Mutating a nanobody against a clostridial DUF4280 protein

The target is a DUF4280 domain-containing protein from Clostridium, possibly just one domain of it. Its site is a cysteine-rich strand and loop, flanked by a second loop and another strand. All structures and outcomes here are computed predictions, and none comes from an experiment.

Target sequence: MGVEYIVRGAVMCCSCGSCPSNIKIPISHGSYVDNVPILNKTDNTTANISTFGICILTEKPCVVSPGQWTDVQEDKLISGNPALTTNSIMFTNCGGIIRFITSGQ

Starting nanobody: QVQLQESGGGLVQAGGSLRLSCAASGSTEIIYEMGWYRQAPGKEREFVATILLLGTTKYADSVKGRFTISRDNAKNTVYLQMNSLKPEDTAVYYCAVRAFTPRPPRDLVDYWGQGTQVTVSS

This is the structural model for those sequences.
Amino acid sequence: MGVEYIVRGAVMCCSCGSCPSNIKIPISHGSYVDNVPILNKTDNTTANISTFGICILTEKPCVVSPGQWTDVQEDKLISGNPALTTNSIMFTNCGGIIRFITSGQ
Amino acid sequence: QVQLQESGGGLVQAGGSLRLSCAASGSTEIIYEMGWYRQAPGKEREFVATILLLGTTKYADSVKGRFTISRDNAKNTVYLQMNSLKPEDTAVYYCAVRAFTPRPPRDLVDYWGQGTQVTVSS
């Protein structure tokens, strides 16, 4: 998959999560690809990122403590903040890694 | 639809080694999890090892330290290196994967291989 902007519904996985999860954006920033909202670096809260099922190592619910997005597209601003792409990653505050599997497109 | 092709089974002496392979093909689906299960005669199918897309692994207690799972994401292939084999490792080994399409609906679907026989003689 080439590098693409992330839109609502992009599939993510956590490093130890039993299931992938779709990224959410309850309120659009106002930019769209084919009428689907584009996400930016500020989309780093529990409103955007939910559970990844069970952590396969602990066998307990995979509860996300979101951190900050990195490897964002700095030269493409969505409502003043860099866009997320399929290259973007997050190190969670509990030591996990979140990556995009699809762009949502 | 994902197709699975297993290889590497056979007959080996106790203490020996085998390397199983399973290639996933025939689909645009994304292979999220790849793993191995086994079933000995008269027993239930049991978990052996699994590896997630980002590389996290898990092993059954009975194989830890002896078996190593790995995957090559470019080839959509999972491997099981089985060392220090024991007669109780004798079973049909099944490749299993969980996959989803990159487009809606993105349901996770499980696929199973047809199995490869591993026989460990004393």
């Amino acid at each position: 998959m080439g590098v693409e902007y992330i839109v609502r519904g992009a599939v993510m996985c956590c490093s130890c999560g039993s299931c992938p999860s779709n990224i959410k954006i309850p309120i659009s920033h106002g930019s769209y690809v084919d009428n689907v909202p584009i996400l930016n670096k500020t989309d780093n809260t529990t409103a955007n990122i939910s559970t990844f099922g069970i952590c396969i190592l602990t066998e307990k619910p995979c509860v996300v403590s979101p951190g900050q997005w990195t490897d964002v597209q700095e030269d493409k601003l969505i409502s003043g903040n860099p866009a997320l792409t399929t290259n973007s990653i997050m190190f969670t505050n509990c030591g996990g890694i979140i990556r995009f599997i699809t762009s949502g497109q | 639809q994902v197709q699975l092709q297993e290889s590497g089974g056979g007959l080996v002496q106790a203490g020996g080694s085998l390397r199983l392979s399973c290639a996933a093909s025939g689909s645009t689906e994304i292979i999220y999890e790849m793993g191995w299960y086994r079933q000995a005669p008269g027993k239930e199918r049991e978990f052996v090892a699994t590896i997630l897309l980002l590389g996290t692994t898990k092993y059954a207690d009975s194989v830890k330290g002896r078996f190593t799972i790995s995957r090559d994401n470019a080839k959509n292939t999972v491997y099981l290196q089985m060392n220090s084999l024991k007669p109780e490792d004798t079973a049909v080994y099944y490749c299993a994967v969980r996959a989803f399409t990159p487009r809606p609906p993105r349901d996770l679907v499980d696929y199973w291989g047809q199995g490869t026989q591993v026989t460990v003689s004393s």

Numbering is sequential along each chain, without an antibody scheme. Initially, the nanobody's three binding loops, CDR1 to CDR3, cover target V11, much of C13 to P20, I56, L57, E59, R99 and I101. Each trial mutates the best design so far, the parent sequence.

1. What comes of changing R to K at position 98 and R to S at position 103, both in CDR3? The variant ranks better and becomes the parent sequence. Binder R98 only grazes target S18, and neither its lysine replacement nor either residue at 103 holds a steady contact. The contacts do not explain the predicted gain.

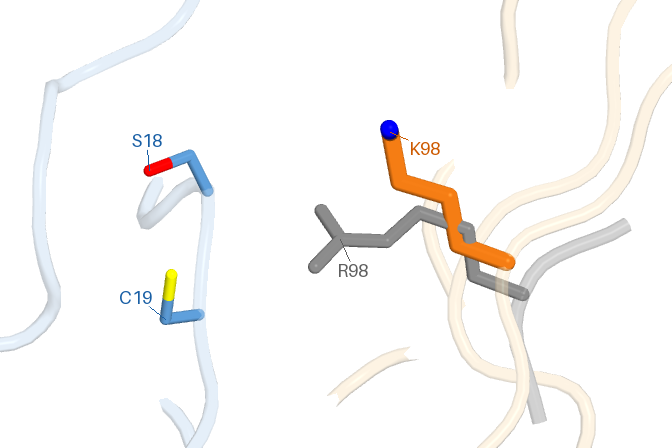
R to K at position 98 near target S18 and C19, with the old side chain gray, the new one orange and target residues blue. Dashes in these pictures mark polar contacts in a single prediction; the discussion ignores those that don't recur across predictions.

2. How do I to M at position 30 in CDR1 and L to Y at position 54 in CDR2 fare? They underperform badly in silico and are dropped. Binder I30 rests on target I101, and L54 on target C13 and R99, but the variant cannot be placed reliably. A more flexible methionine or a larger, hydroxyl-bearing tyrosine may spoil these fits.

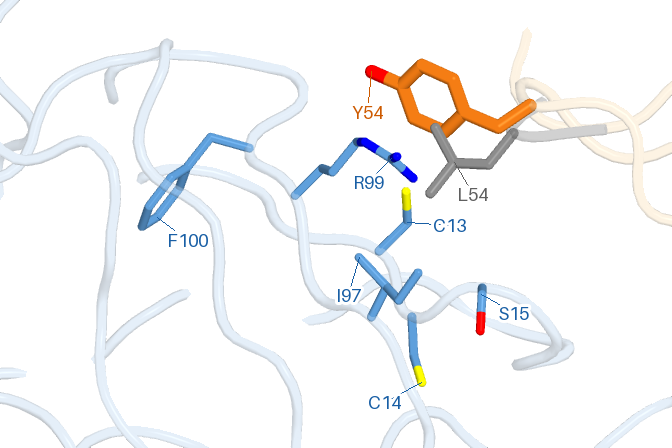
L to Y at position 54, with target C13, S15 and R99.

3. What about L to K at position 52 in CDR2, with L to F at position 108 in CDR3? The predicted loss is large, so the parent sequence stays. Binder L52 lies against target C16 and I56, and L108 against target C19 and P20. No dependable complex emerges afterward. Placing a charge on a nonpolar patch is one plausible cost, and the bulkier ring is another.

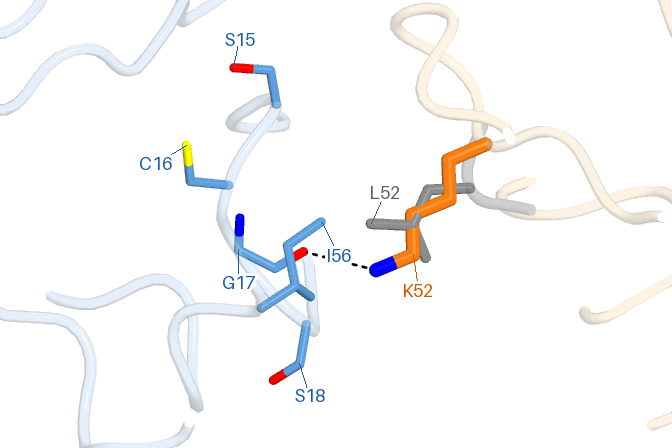
L to K at position 52, with target C16 and I56.

4. What follows from Y to W at position 32 in CDR1 and L to Y at position 108? The pair is computed to be strongly unfavorable and is discarded. Binder Y32 nestles against target C13, S18, C19 and P20 and hydrogen bonds to the G17 backbone, while L108 shares C19 and P20. The variant's placement is uncertain. Enlarging both residues may crowd this loop.

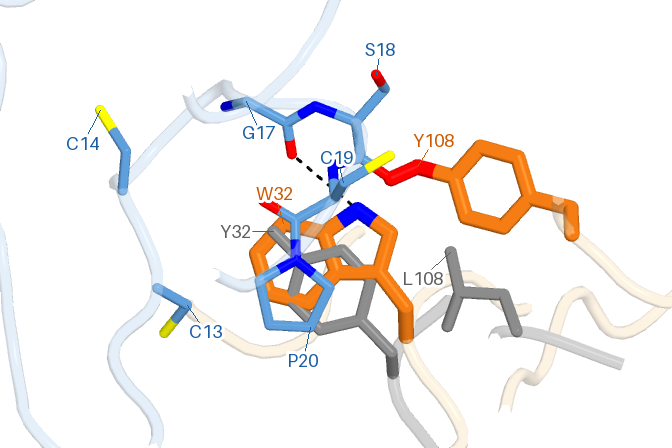
Y to W at position 32 and L to Y at position 108, with target C13 and G17 to P20.

5. Where do L to I at position 52 and F to T at position 100, in CDR3, lead? The design ranks far worse, and neither mutation is kept. Binder F100 spans target V11, P20 and I101, a nonpolar surface that small, polar threonine would cover poorly. Isoleucine branches nearer the backbone than leucine and may fit differently against target C16 and I56. With no trustworthy model, either could be responsible.

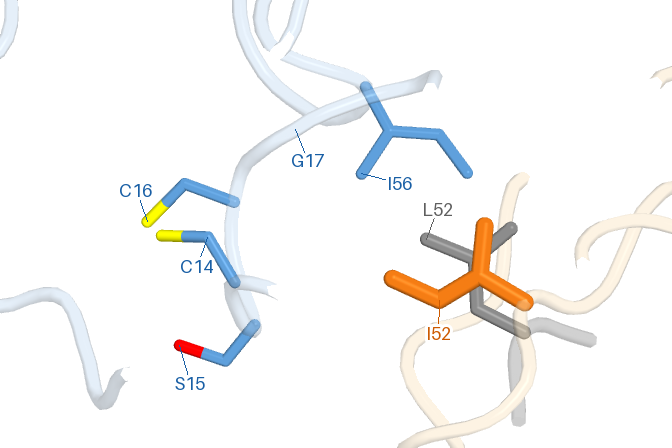
L to I at position 52, with target C16 and I56.

6. How does Y to F at position 32 do alongside F to I at position 100? The ranking is essentially unchanged, and the parent sequence stands. Binder F32 keeps the ring's contacts but loses the hydrogen bond to target G17. Binder I100 retains only target P20, and binder R106 leaves target V11. This suggests that the ring at 32 matters more than its hydroxyl, and that a smaller hydrophobic residue can serve at 100.

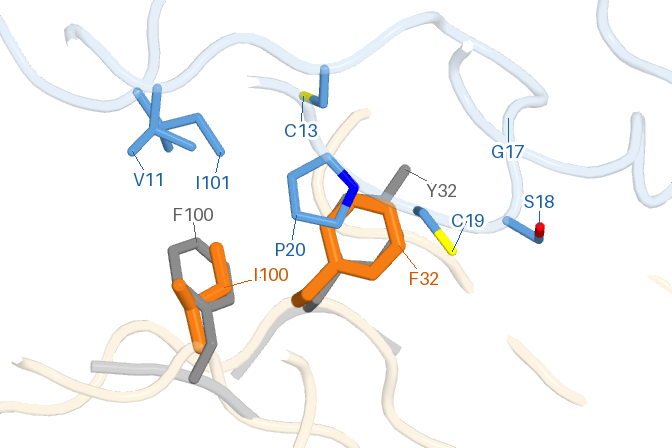
Y to F at position 32 and F to I at position 100, with target V11, G17, P20 and I101.

7. What happens in CDR2 with L to Y at position 53 and L to I at position 54? The variant underperforms heavily in silico and is set aside. Binder L53 touches target I101, next to L54 on target C13 and R99. The mutant has no reliable arrangement on the target, perhaps because these neighboring hydrophobic contacts depend on side-chain shape.

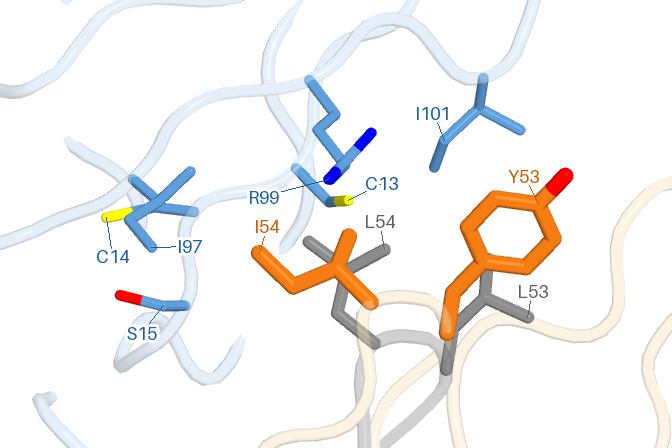
L to Y at position 53 and L to I at position 54, with target C13, R99 and I101.

8. What is the effect of K to P at position 98 with P to R at position 104, both in CDR3? The result is a large predicted loss, and neither is adopted. Neither original residue touches the target steadily, yet the complex becomes uncertain. Proline restricts the backbone, so adding one and removing another may reshape the loop.

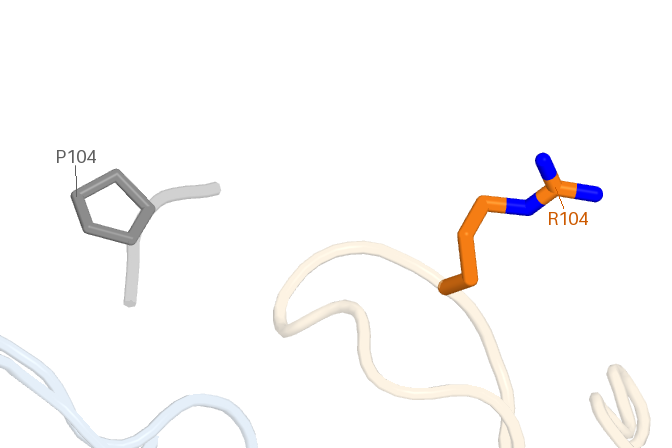
P to R at position 104, laid onto the earlier design's pose, with no target residue near enough to draw.

9. How do Y to H at position 32 and R to K at position 106, in CDR3, compare with the parent sequence? They rank far worse and are left behind. Binder Y32 lines the target's cysteine-rich loop and R106 touches target V11, whereas the variant cannot be positioned with confidence. Histidine's smaller, more polar ring may suit that loop poorly, though the lysine could also contribute.

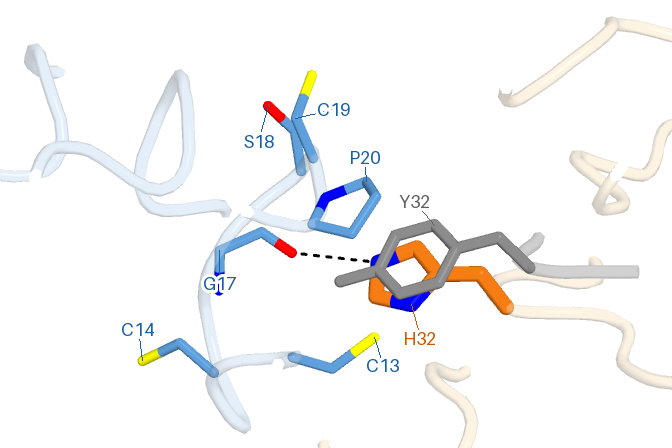
Y to H at position 32, with target C13 and G17 to P20.

10. What results from L to G at position 53 with L to I at position 54? This combination is computed to be highly unfavorable and goes no further. Its placement is again unclear. Glycine removes the side chain that meets target I101 and loosens the backbone. However, trial 7 also contains I54, so the isoleucine could account for both losses.

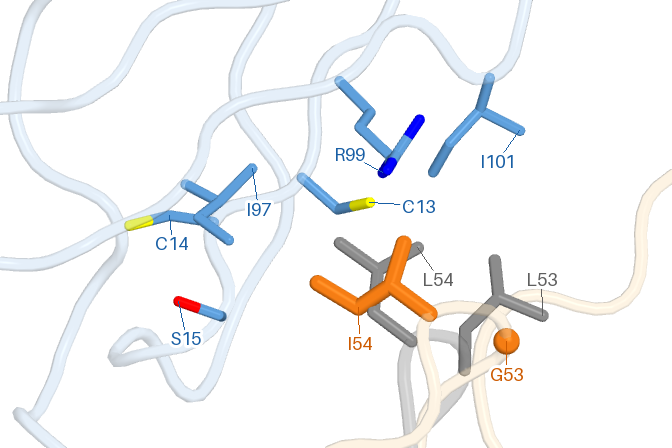
L to G at position 53 and L to I at position 54, with target C13, R99 and I101.

11. What do L to F at position 54 and V to K at position 109, in CDR3, bring? They bring a predicted gain and enter the parent sequence. Binder F54 keeps target C13 and R99 and also reaches I101, as Y32 now does. Position 109 has no steady contact before or after. The wider nonpolar coverage may help, but its effect cannot be separated from the lysine's.

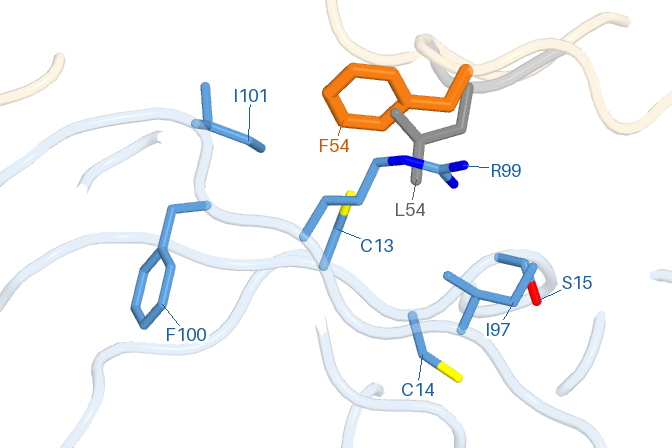
L to F at position 54, with target C13, R99 and I101.

12. What if F to L at position 54 is paired with P to R at position 104? The variant outperforms the parent sequence in silico and replaces it. Binder R104 makes no steady contact, but CDR3 appears to resettle: P102 forms a backbone hydrogen bond to target N22, and P105 meets target V11 and P20. Meanwhile, binder positions 32 and 54 release target I101, R106 leaves V11, and L108 leaves P20. Phenylalanine is evidently dispensable at 54, and P98 now looks the likelier problem in trial 8.

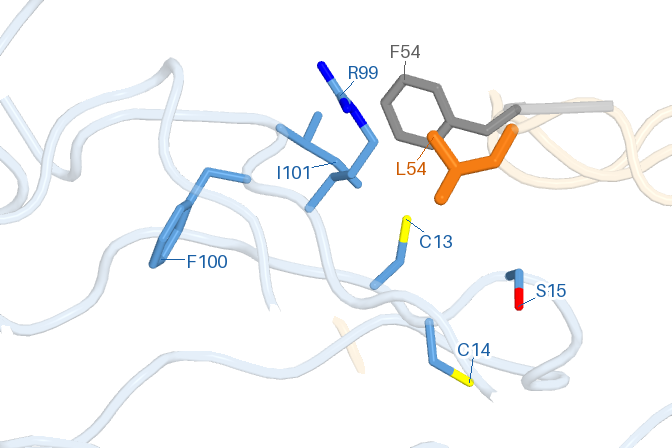
F to L at position 54, with target C13, R99 and I101.

13. What about E to R at position 33 in CDR1 and T to V at position 56 in CDR2? The computed outcome is about level, so neither carries forward. Binder R33 merely brushes target I56, where E33 has no steady contact. Binder V56 loses threonine's hydrogen bond to the target S15 backbone but still touches S15, C16, I56 and L57. Its similar shape, or a new hydrogen bond from binder Y32 to the target C14 backbone, may compensate.

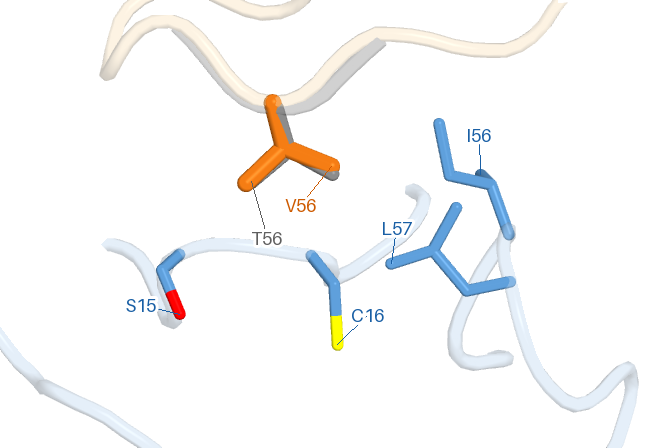
T to V at position 56, with target S15, C16, I56 and L57.

14. How does CDR3 respond to P to H at position 105 and L to G at position 108? The design ranks far worse, leaving the parent sequence in place. Binder H105 hydrogen bonds to target N22 but gives up V11, as does binder F100. Binder G108 loses target C19, as does R106. The new bond, and F100 reaching C19, apparently cannot offset the lost nonpolar contacts or a looser backbone.

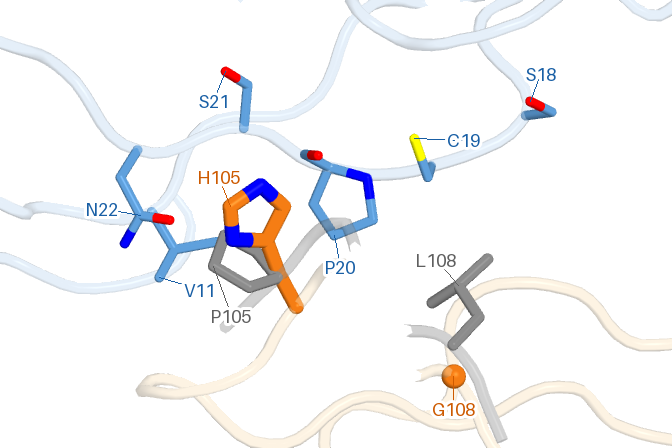
P to H at position 105 and L to G at position 108, with target V11, C19, P20 and N22.

15. What follows from K to E at position 58 in CDR2 and P to E at position 105? The pair underperforms in silico and is not retained. Binder K58 forms a salt bridge with target E59 and hydrogen bonds to the target I56 backbone, whereas E58 puts like charges together. Binder E105 keeps proline's contacts and bonds to the target N22 backbone, while P102 loses its bond to N22. Repulsion is the likeliest cost, though it is not tested alone.

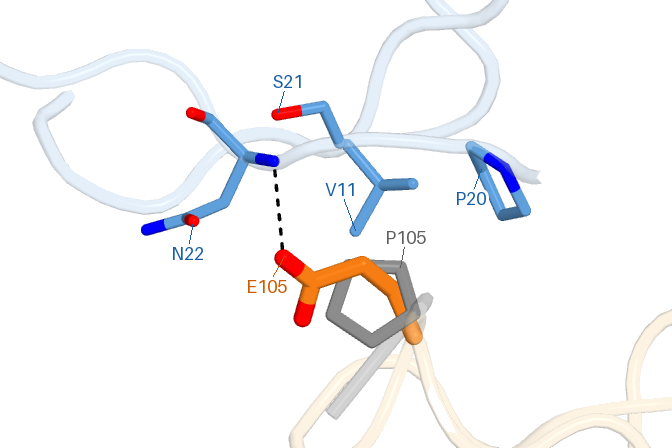
P to E at position 105, with target V11, P20, S21 and N22.

16. What comes of Y to M at position 32 with R to F at position 106? They are computed to be very unfavorable and are dropped. Binder M32 holds target C13 and S18 but loses G17, C19 and P20. Binder R106, despite lying near positively charged target K24, touches target C19 and hydrogen bonds to S50. Its replacement moves to target V11 and P20 to N22, while binder P105 loses V11 and P20, and P102 its hydrogen bond. Both the missing ring and the rearranged CDR3 may contribute.

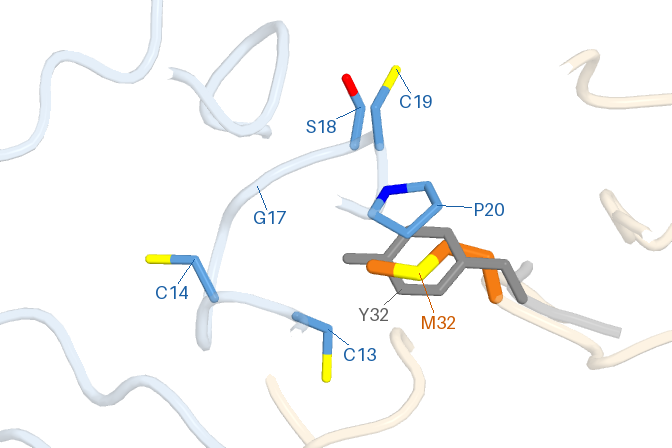
Y to M at position 32, with target C13 and G17 to P20.

The best design comes from trial 12. It ranks far better than the start, and its predicted interface is confident. It carries R to K at position 98, R to S at position 103, P to R at position 104 and V to K at position 109.

Final nanobody: QVQLQESGGGLVQAGGSLRLSCAASGSTEIIYEMGWYRQAPGKEREFVATILLLGTTKYADSVKGRFTISRDNAKNTVYLQMNSLKPEDTAVYYCAVKAFTPSRPRDLKDYWGQGTQVTVSS

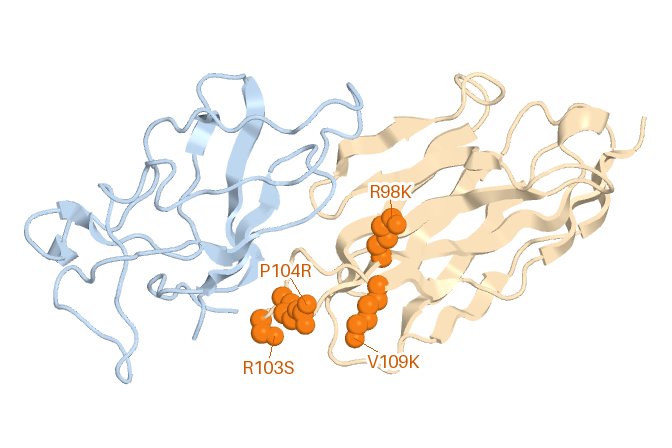
The final complex, with the target pale blue, the binder pale orange and side chains that differ from the start as orange spheres.

What does this target want from a binder? The predictions favor a six-membered aromatic ring at binder position 32, against target C13 and S18 to P20. They favor hydrophobic residues around it: I30 and L53 on target I101, L52 on C16 and I56, L or F at 54 on C13 and R99, F or I at 100 on P20, and L108 on C19. Binder position 56 accepts T or V, K58 complements target E59, and P102, P105 and R106 extend the interface to target N22 and S50.

The predictions argue against losing or enlarging the ring at 32, a charge at 52, isoleucine at 54, an acid at 58, proline at 98, and glycine or aromatics at 108. Every mutation is tested in a pair, so these cautions are inferences. All the retained mutations lie in CDR3 and lack steady target contacts, so the predictions favor preserving the contacting side chains while varying the loop residues around them.